Designing a minibinder against a bS18-alanine N-acetyltransferase

How can a small protein hold on to a surface that mixes charge, hydrophobic side chains and exposed backbone? That was the problem posed by this site on the [ribosomal protein bS18]-alanine N-acetyltransferase of Aeromicrobium. An arginine-rich strand and loop lay beside a sheet bearing both nonpolar and acidic residues, and a partner had to make up for the water it displaced from the polar groups. All the structures and binding effects described here were predicted by computation, not measured.

The target sequence: MIRAATLTDLAVLTEIEAACFGDDAWTSSLVEAELSVATRSVLLSCDDAAVVGYGSIMVVDNVADLQRIAVLPEARRRCLGRDLLESLLSTAIERGAARILLDVAASNEAAMGLYAGFGFTTIARRRGYYANGSSALVMEKSLEKKS

The starting binder, 66 residues long: MRRLVYRAPNERIYELTEGGTPIYLYEYPAKNGRIQEIEVEASRFSFSEAKELLEELAYRPELKPQ

Predicted starting complex, target first:
């Protein structure tokens, strides 16, 4: 279901990027870098043998960043995005992160709702972050263990 | 209205109120040459906490592998 990505997955991840992000898709060079860099952890979501999504986190010191999360439209109906996010959060904890950060378009209410359901809260706003002048919200979740 | 509370060669932090909410507003030149702005609610952070967070948020997108 969820597994670590390797360089042999580059082609399928590039295809998922194109399908999910269109003109904003990462190039194959950027995906390759993500798969190669020691601070990154890249996980795949598989439906049987088919890769249907992926996500990437970066952990530097005790802070993680959710670099990317993508699920093919036809696979979104089965909570696969939630399962992938849960696994990415577990990986961040294993890598020693005490907190995790992400950026989300201020207009993306569905993604904000998903992240809020996982305990992310908005801590900052990046004004005029996108080319069209729209803002991004910075959301944060504490990963510290407590009773 | 807005008050300059920190200045360095490539960054400024202002304190101001928007819609009744006090904020810190961080201005810096990103690597693409554009002036970028990040804001946080000042009621949630001391100034030193806010400065540390704002600098972190400006810096981490550029923390690609060395």
């Amino acid at each position: 279901m969820i597994r670590a990505a390797t360089l042999t997955d580059l082609a399928v991840l590039t295809e998922i990027e194109a399908a999910c992000f269109g003109d904003d898709a990462w190039t194959s060079s950027l995906v390759e870098a993500e798969l190669s860099v020691a601070t990154r952890s890249v996980l795949l979501s598989c439906d049987d043998a088919a890769v249907v999504g992926y996500g990437s986190i970066m952990v530097v010191d005790n802070v993680a960043d959710l670099q990317r999360i993508a699920v093919l439209p036809e696979a979104r109906r089965r909570c696969l995005g939630r399962d992938l996010l849960e696994s990415l959060l577990s990986t961040a904890i294993e890598r020693g992160a005490a907190r995790i950060l992400l950026d989300v378009a201020a207009s993306n209410e569905a993604a904000m709702g998903l992240y809020a359901g996982f305990g992310f809260t908005t801590i900052a706003r990046r004004r005029g972050y996108y080319a069209n002048g729209s803002s991004a919200l910075v959301m944060e979740k504490s990963l510290e263990k407590k009773s | 209205m807005r008050r300059l509370v920190y200045r360095a060669p490539n960054e400024r932090i202002y304190e101001l109120t928007e819609g009744g909410t006090p904020i810190y507003l961080y201005e810096y030149p990103a690597k693409n040459g554009r002036i970028q702005e990040i804001e946080v609610e000042a009621s949630r952070f001391s100034f030193s906490e806010a400065k540390e967070l704002l600098e972190e948020l400006a810096y981490r997108p550029e923390l690609k592998p060395q």

In the starting model, the binder's fourth strand paired with the target's backbone, Glu39 with Arg125 and Glu37 with Arg127. The binder's helix lay across the target's sheet, reaching Arg99, Ile123, Val138, Asp65 and Met58. Each candidate was built from the best design so far, called the parent, and compared with it.

1. The first candidate changed proline 61 to tryptophan and was predicted to weaken binding greatly. The proline, in the binder's helix, had only grazed the target's Arg126, and the mutant gave no reliable model of the complex. A large indole may not have fitted there. The starting design remained the parent.

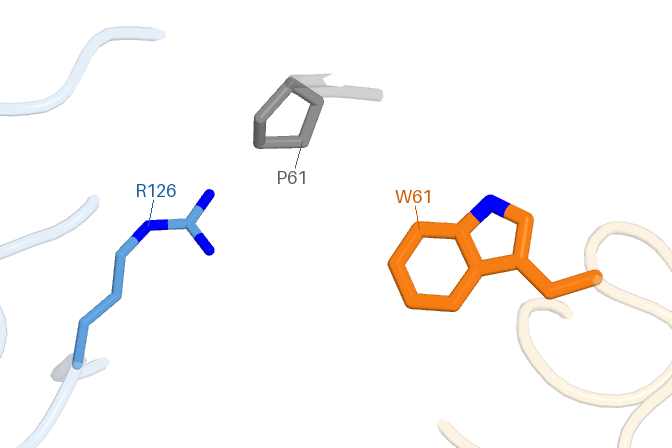
Proline 61 to tryptophan near the target's Arg126, overlaid on the parent's pose, with the old side chain gray, the new one orange and target residues blue. Dashes in these pictures mark polar contacts in a single prediction; the text counts only contacts that most of the models share.

2. Mutating leucine 57 to alanine was also predicted to weaken binding sharply. This helix residue had rested against the target's Val138 while its backbone hydrogen-bonded to Arg126. With alanine, the binder could not be placed with confidence. Since alanine keeps the same backbone groups, the missing hydrophobic bulk was the likely cause.

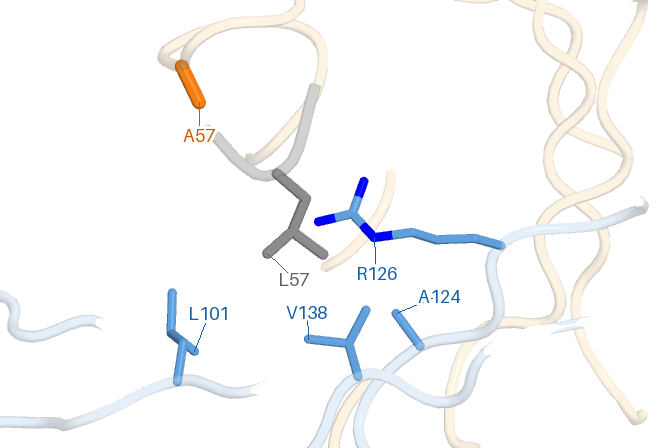
Leucine 57 to alanine, overlaid on the parent's pose, with the target's Leu101, Ala124, Arg126 and Val138.

3. Leucine 25 to tyrosine, arginine 44 to tryptophan and arginine 60 to threonine were together predicted to weaken binding severely. The binder's Leu25 had leaned on the target's Arg127, and its Arg44 had hydrogen-bonded to the backbone of Thr122. Its Arg60 had formed a salt bridge with the target's Asp65 and a hydrogen bond to the backbone of Val63. No dependable pose emerged, and the blame could not be divided.

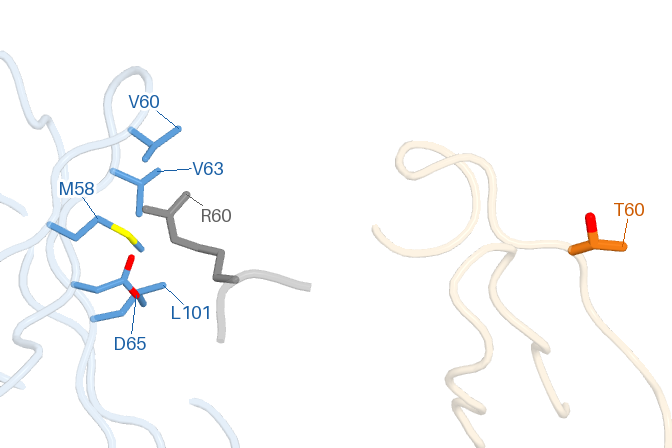
Arginine 60 to threonine, overlaid on the parent's pose, with the target's Met58, Val60, Val63 and Asp65.

4. Isoleucine 23 to leucine left predicted binding essentially unchanged. Both isomers, on the binder's third strand, merely brushed the target's Arg127, as might be expected at the rim of an interface. The binder's Arg60 lost its close packing against the target's Asp65 at no evident cost. The parent was kept.

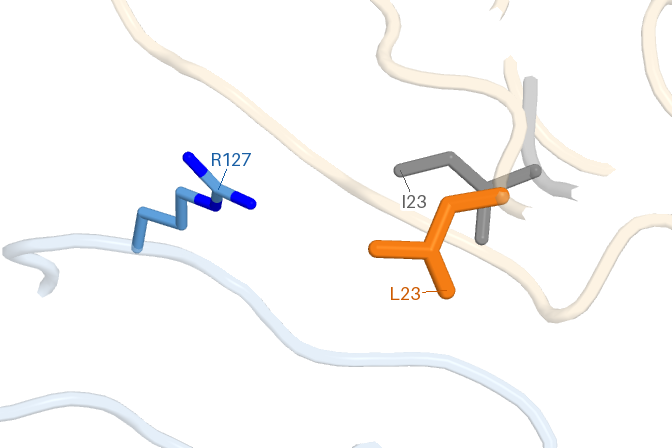
Isoleucine 23 to leucine, with the target's Arg127.

5. Proline 29 to arginine, also on the third strand, was predicted to strengthen binding. Neither residue made lasting contact with the target, so the contacts did not explain the gain. Proline lacks a backbone amide hydrogen and often suits strands poorly, so the benefit may have lain in the binder's own fold. This candidate became the parent.

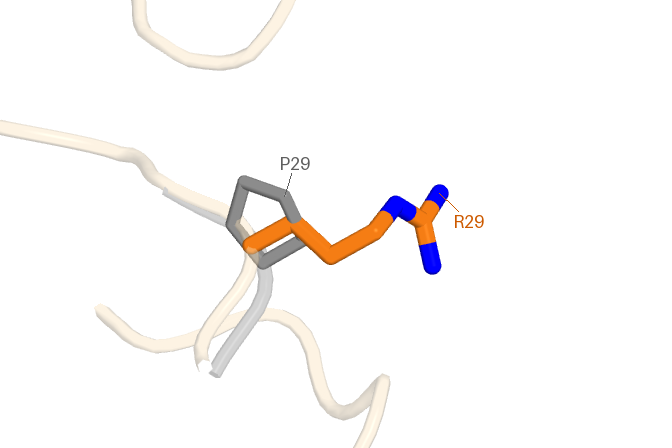
Proline 29 to arginine, with no target residue near enough to be drawn.

6. The next candidate combined isoleucine 38 to leucine, phenylalanine 45 to tyrosine and proline 65 to glutamate, and was predicted to weaken binding greatly. The binder's Ile38 had lightly touched the target's Ala124 through Arg126, its Phe45 had been near Ile123, and its Pro65 near Leu30 and Glu34. The binder adopted a different pose, in which none of the replacements held a contact. Those light contacts did not reveal which mutation mattered.

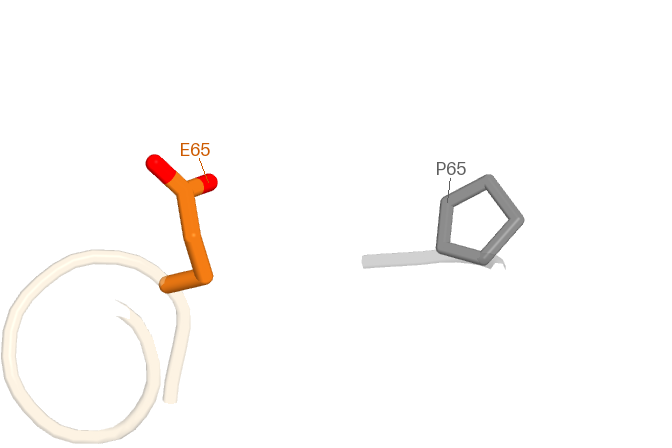
Proline 65 to glutamate, with the parent overlaid on the candidate's pose and no target residue within drawing range.

7. Glutamine 36 to leucine, leucine 53 to tryptophan and leucine 63 to alanine brought a large predicted weakening of binding. Position 36 lost a faint contact with the target's Tyr129, while the new Trp53 extended its reach from Ile123 to Leu101 and Glu140. The binder's Leu63 had nestled against the target's Met58 and Val60, with a backbone hydrogen bond to Arg40, but alanine only skimmed Gln67. The tryptophan's extra contacts did not rescue the combination.

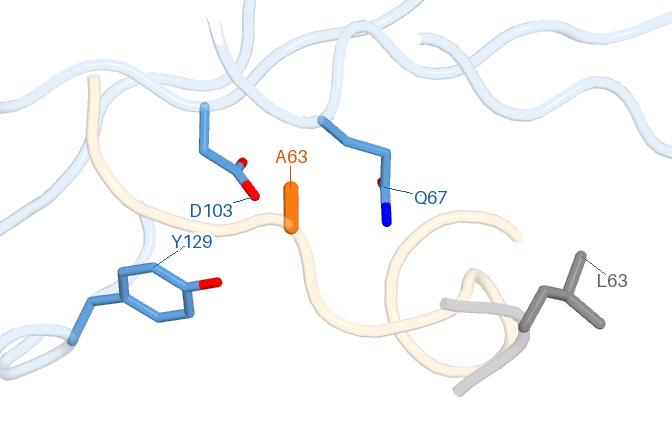
Leucine 63 to alanine, with the parent overlaid on the candidate's pose and the target's Gln67, Asp103 and Tyr129.

8. A candidate carrying leucine 25 to arginine, arginine 60 to glutamine and lysine 64 to tyrosine was predicted to weaken binding markedly. The new Arg25 put a positive charge beside the target's Arg127. Gln60 scarcely reached the target's Val63 and Asp65, and Tyr64 gave up the lysine's salt bridge to Asp103. The pose shifted, and the binder's Leu63 came away from the target's Met58. All three mutations plausibly worsened the charge match.

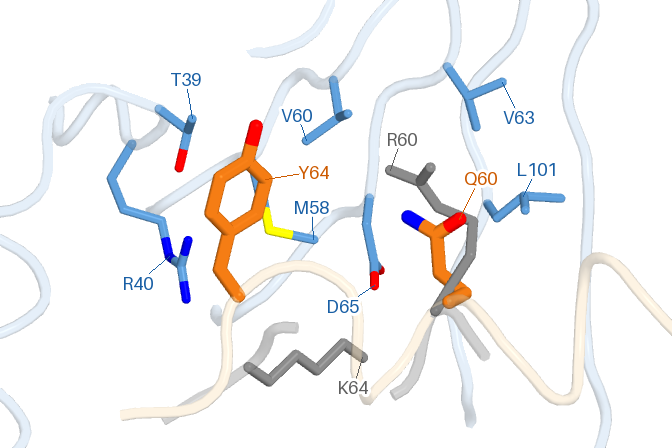
Arginine 60 to glutamine and lysine 64 to tyrosine, with target residues including Arg40, Met58, Val63 and Asp65.

9. With leucine 25 to serine, glutamate 39 to proline and arginine 60 to lysine, predicted binding weakened drastically. The binder's Glu39 had paired backbones with the target's Arg125 and formed salt bridges to both Arg125 and Arg127. Proline offers neither an amide hydrogen nor a charge, which made it a strong suspect. However, the other two mutations also altered contact residues, and there was no trustworthy pose to inspect.

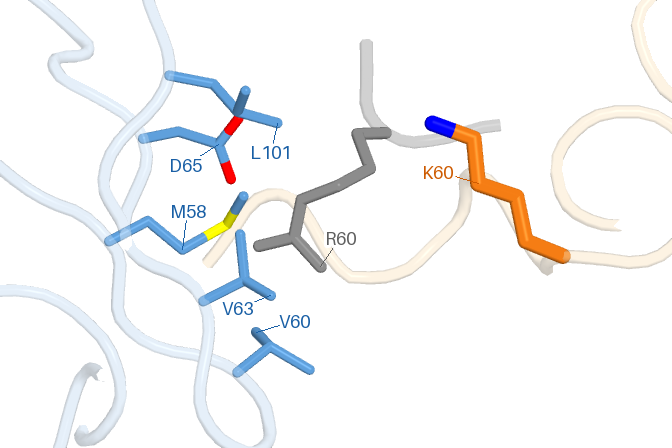
Arginine 60 to lysine, overlaid on the parent's pose, with the target's Val60, Val63 and Asp65.

10. Arginine 44 to alanine, on its own, was predicted to weaken binding greatly. From a binder loop, the arginine had reached the backbone of the target's Thr122. A methyl group cannot make that hydrogen bond, and the complex no longer settled into a convincing arrangement. The arginine probably anchored this end of the interface.

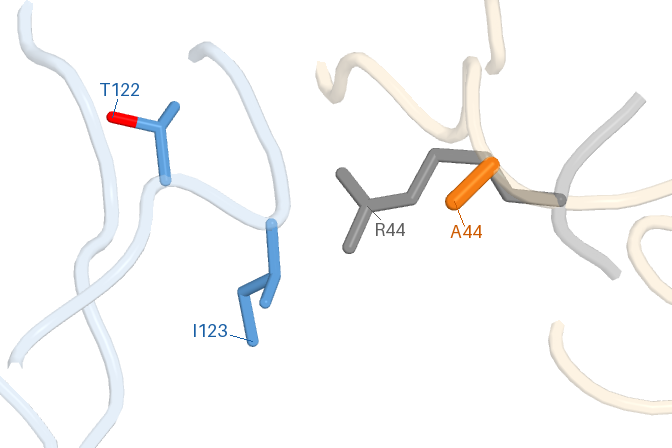
Arginine 44 to alanine, overlaid on the parent's pose, with the target's Thr122 and Ile123.

11. Changing valine 40 to phenylalanine was predicted to weaken binding substantially. Both side chains, on the binder's fourth strand, sat against the target's Ala124. Elsewhere, the binder's Glu18 lost a salt bridge to the target's Arg125 and its Arg60 lost the hydrogen bond to Val63, although its Lys64 gained a salt bridge to Asp65. The larger ring may have disturbed the fit well beyond its own position.

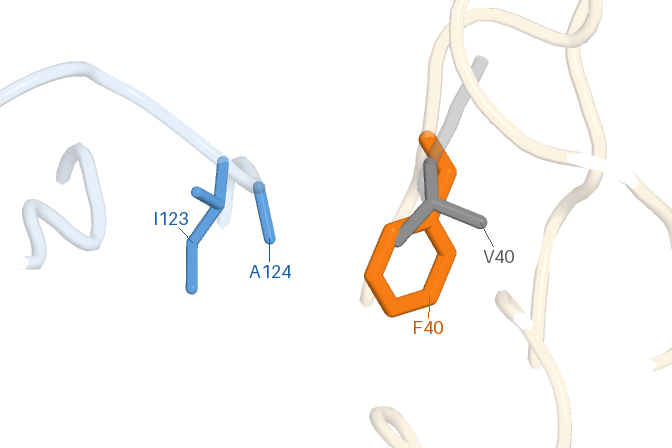
Valine 40 to phenylalanine, with the target's Ile123 and Ala124.

12. Isoleucine 38 to glutamine, valine 40 to phenylalanine and leucine 63 to glutamate were jointly predicted to weaken binding severely. No credible pose was found. The phenylalanine had already been costly alone, so the others' share was unclear. A carboxylate did seem ill suited to replace a leucine lying on the target's nonpolar Met58 and Val60.

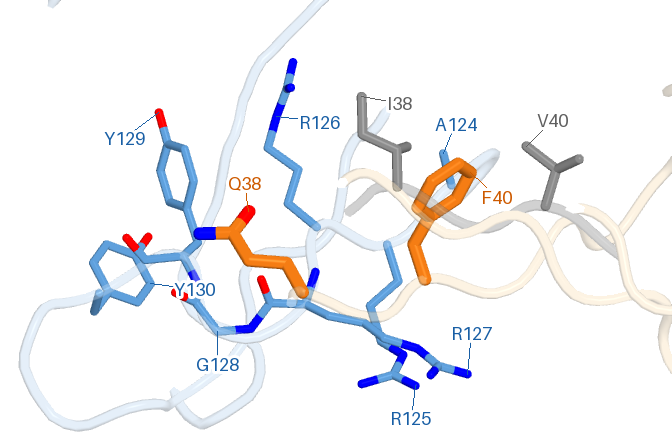
Valine 40 to phenylalanine and isoleucine 38 to glutamine, overlaid on the parent's pose, with the target's Ala124 through Tyr130.

13. Glutamate 18 to glutamine, tyrosine 59 to arginine and proline 61 to valine were together predicted to strengthen binding. Position 18 traded salt bridges with the target's Arg125 and Arg127 for a hydrogen bond to Arg127, and the binder's Glu37 gained a salt bridge to that same arginine. Position 59 had no stable contact before or after. Val61 fitted against the target's Arg126 and Tyr129, and the binder's Arg60 added a hydrogen bond to the backbone of the target's Val60. Valine may have filled a space too small for tryptophan, but no mutation could be credited individually. This became the parent, retaining Arg29.

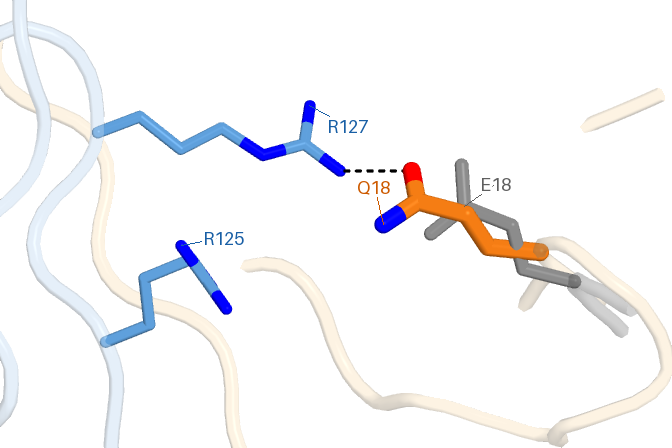
Glutamate 18 to glutamine, with the target's Arg125 and Arg127.

14. Glutamate 39 to aspartate, arginine 60 to valine and lysine 64 to glutamate were predicted to weaken binding greatly, and left the binder without a well-defined pose. In the parent, all three positions had made salt bridges. These mutations shortened the acid facing the target's Arg125 and Arg127, removed the charge facing Asp65 and reversed the one facing Asp103. Any of them could have contributed.

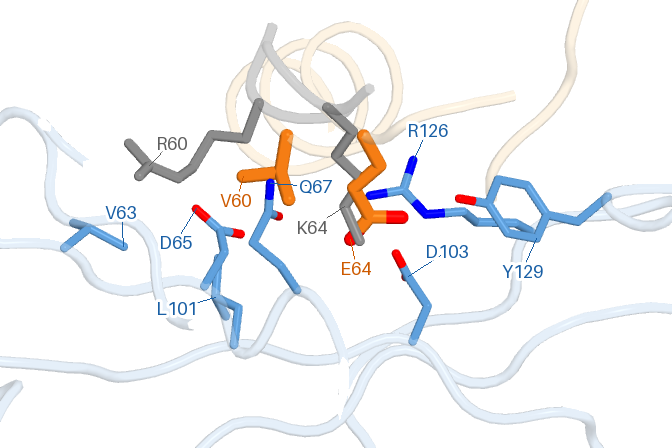
Arginine 60 to valine and lysine 64 to glutamate, overlaid on the parent's pose, with target residues including Asp65, Gln67 and Asp103.

15. Tyrosine 28 to aspartate, glutamate 39 to aspartate and arginine 60 to histidine likewise weakened predicted binding by a wide margin. The binder's Tyr28 had been only loosely in touch with the target's Arg126. Histidine, shorter than arginine and mostly neutral, was unlikely to preserve the salt bridge to the target's Asp65. With three mutations and no reliable pose, that remained conjecture.

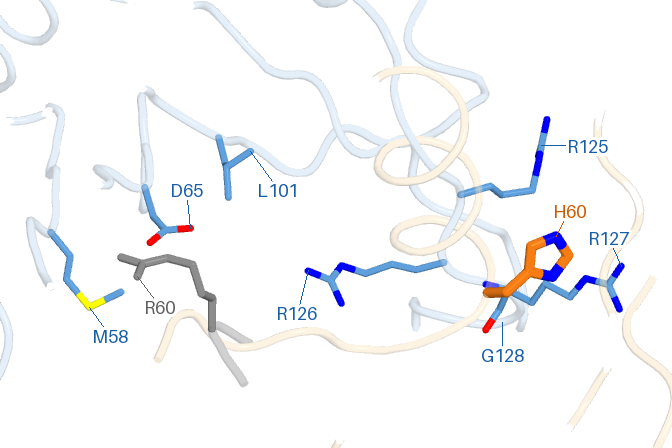
Arginine 60 to histidine, overlaid on the parent's pose, with target residues including Met58, Asp65 and Leu101.

16. Arginine 60 to lysine, this time alone, was predicted to weaken binding. Lysine still lay against the target's Val63, but lost the salt bridge to Asp65 and both hydrogen bonds to the backbone of Val60 and Val63. The binder's Lys64 paired with Asp65 instead, without making up the difference. Positive charge was apparently not enough, perhaps because arginine's broad guanidinium group can engage several acceptors at once.

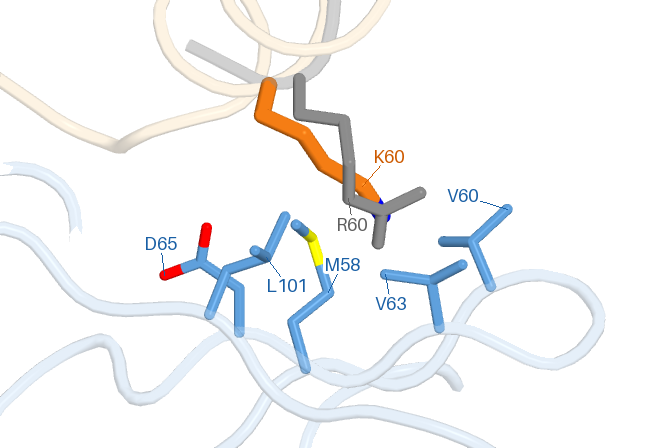
Arginine 60 to lysine, with the target's Met58, Val60, Val63 and Asp65.

17. Leucine 25 to tyrosine, by itself, was predicted to leave binding about the same. Tyrosine touched the target's Arg127 more lightly than leucine had. The binder's Gln18 and Glu37 lost their side-chain bonds to that arginine, while its Gln36 gained a hydrogen bond to Arg126, and the changes seemed to balance. This suggested that the third candidate had suffered mainly from its other mutations. The parent stayed.

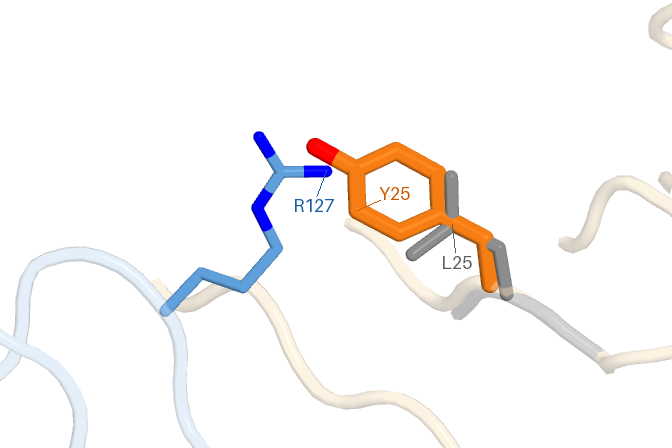
Leucine 25 to tyrosine, with the target's Arg127.

18. Arginine 34 to methionine, arginine 60 to serine and leucine 63 to alanine were predicted to weaken binding heavily. Position 34 lost a marginal contact with the target's Gly128. Ser60 hardly reached the target's Asp65, and Ala63 kept only glancing contact with Arg40 and Met58. The binder's Arg2 also came close to the like-charged Arg127 of the target. Shortening two side chains that had gripped the sheet was the likeliest explanation.

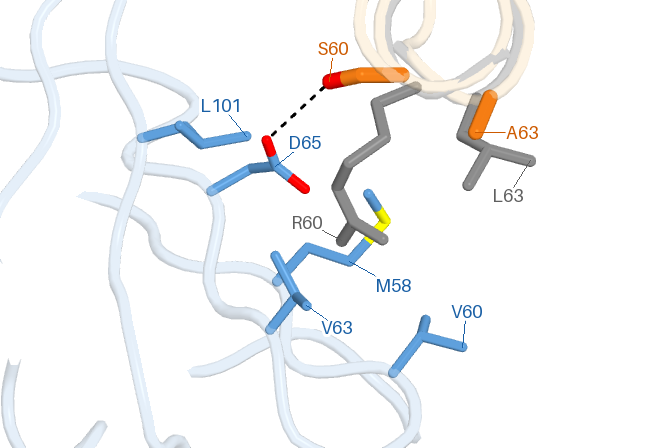
Arginine 60 to serine and leucine 63 to alanine, with the target's Met58, Val60, Val63 and Asp65.

19. Arginine 60 to glutamate was predicted to weaken binding greatly. The arginine's salt bridge and hydrogen bonds gave way to a negative charge beside the target's Asp65, and the binder's Leu63 lost its backbone hydrogen bond to Arg40. The binder's Lys64 again paired with Asp65. The penalty exceeded that for lysine, consistent with repulsion being added to the lost bonds.

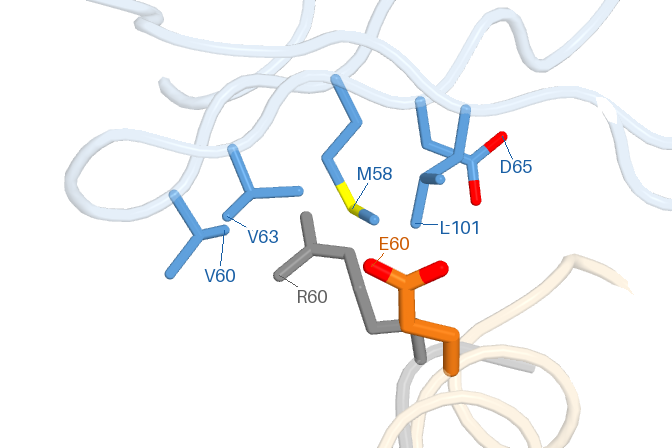
Arginine 60 to glutamate, with the target's Val60, Val63, Asp65 and Leu101.

The best design overall was the thirteenth candidate, which carried glutamate 18 to glutamine, proline 29 to arginine, tyrosine 59 to arginine and proline 61 to valine. It had a confidently modelled interface and was predicted to bind more strongly than the starting design.

Its sequence: MRRLVYRAPNERIYELTQGGTPIYLYEYRAKNGRIQEIEVEASRFSFSEAKELLEELARRVELKPQ

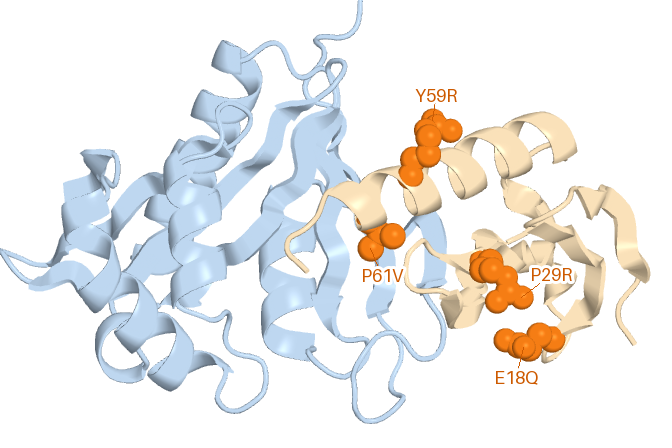
The whole final complex, with the target pale blue, the binder pale orange and the side chains that differ from the start as orange spheres.

What did this target want from a binder? The predictions favored a strand paired with its Arg125 and Arg127, with glutamates at binder positions 37 and 39 to meet those charges. They favored arginine at binder position 44 for the backbone of the target's Thr122, and at position 60 for its Asp65 and nearby backbone. Among nonpolar binder residues, they favored leucine at 57 against the target's Val138 and compact valine at 40 against Ala124. The binder's Leu53 on Ile123, Val61 on Arg126 and Tyr129, Leu63 on Met58 and Val60, and Lys64 beside Asp103 completed the main contacts, though their individual worth was never isolated. Binder positions 23 and 25 tolerated the uncharged replacements tried singly.

The predictions argued against large aromatics at binder positions 40 and 61, against trimming Arg44 or Leu57, and against replacing Arg60, even with lysine and especially with an acid. On the whole, they favored side chains matched to the site in both size and charge, on a scaffold without prolines at positions 29 and, less certainly, 61.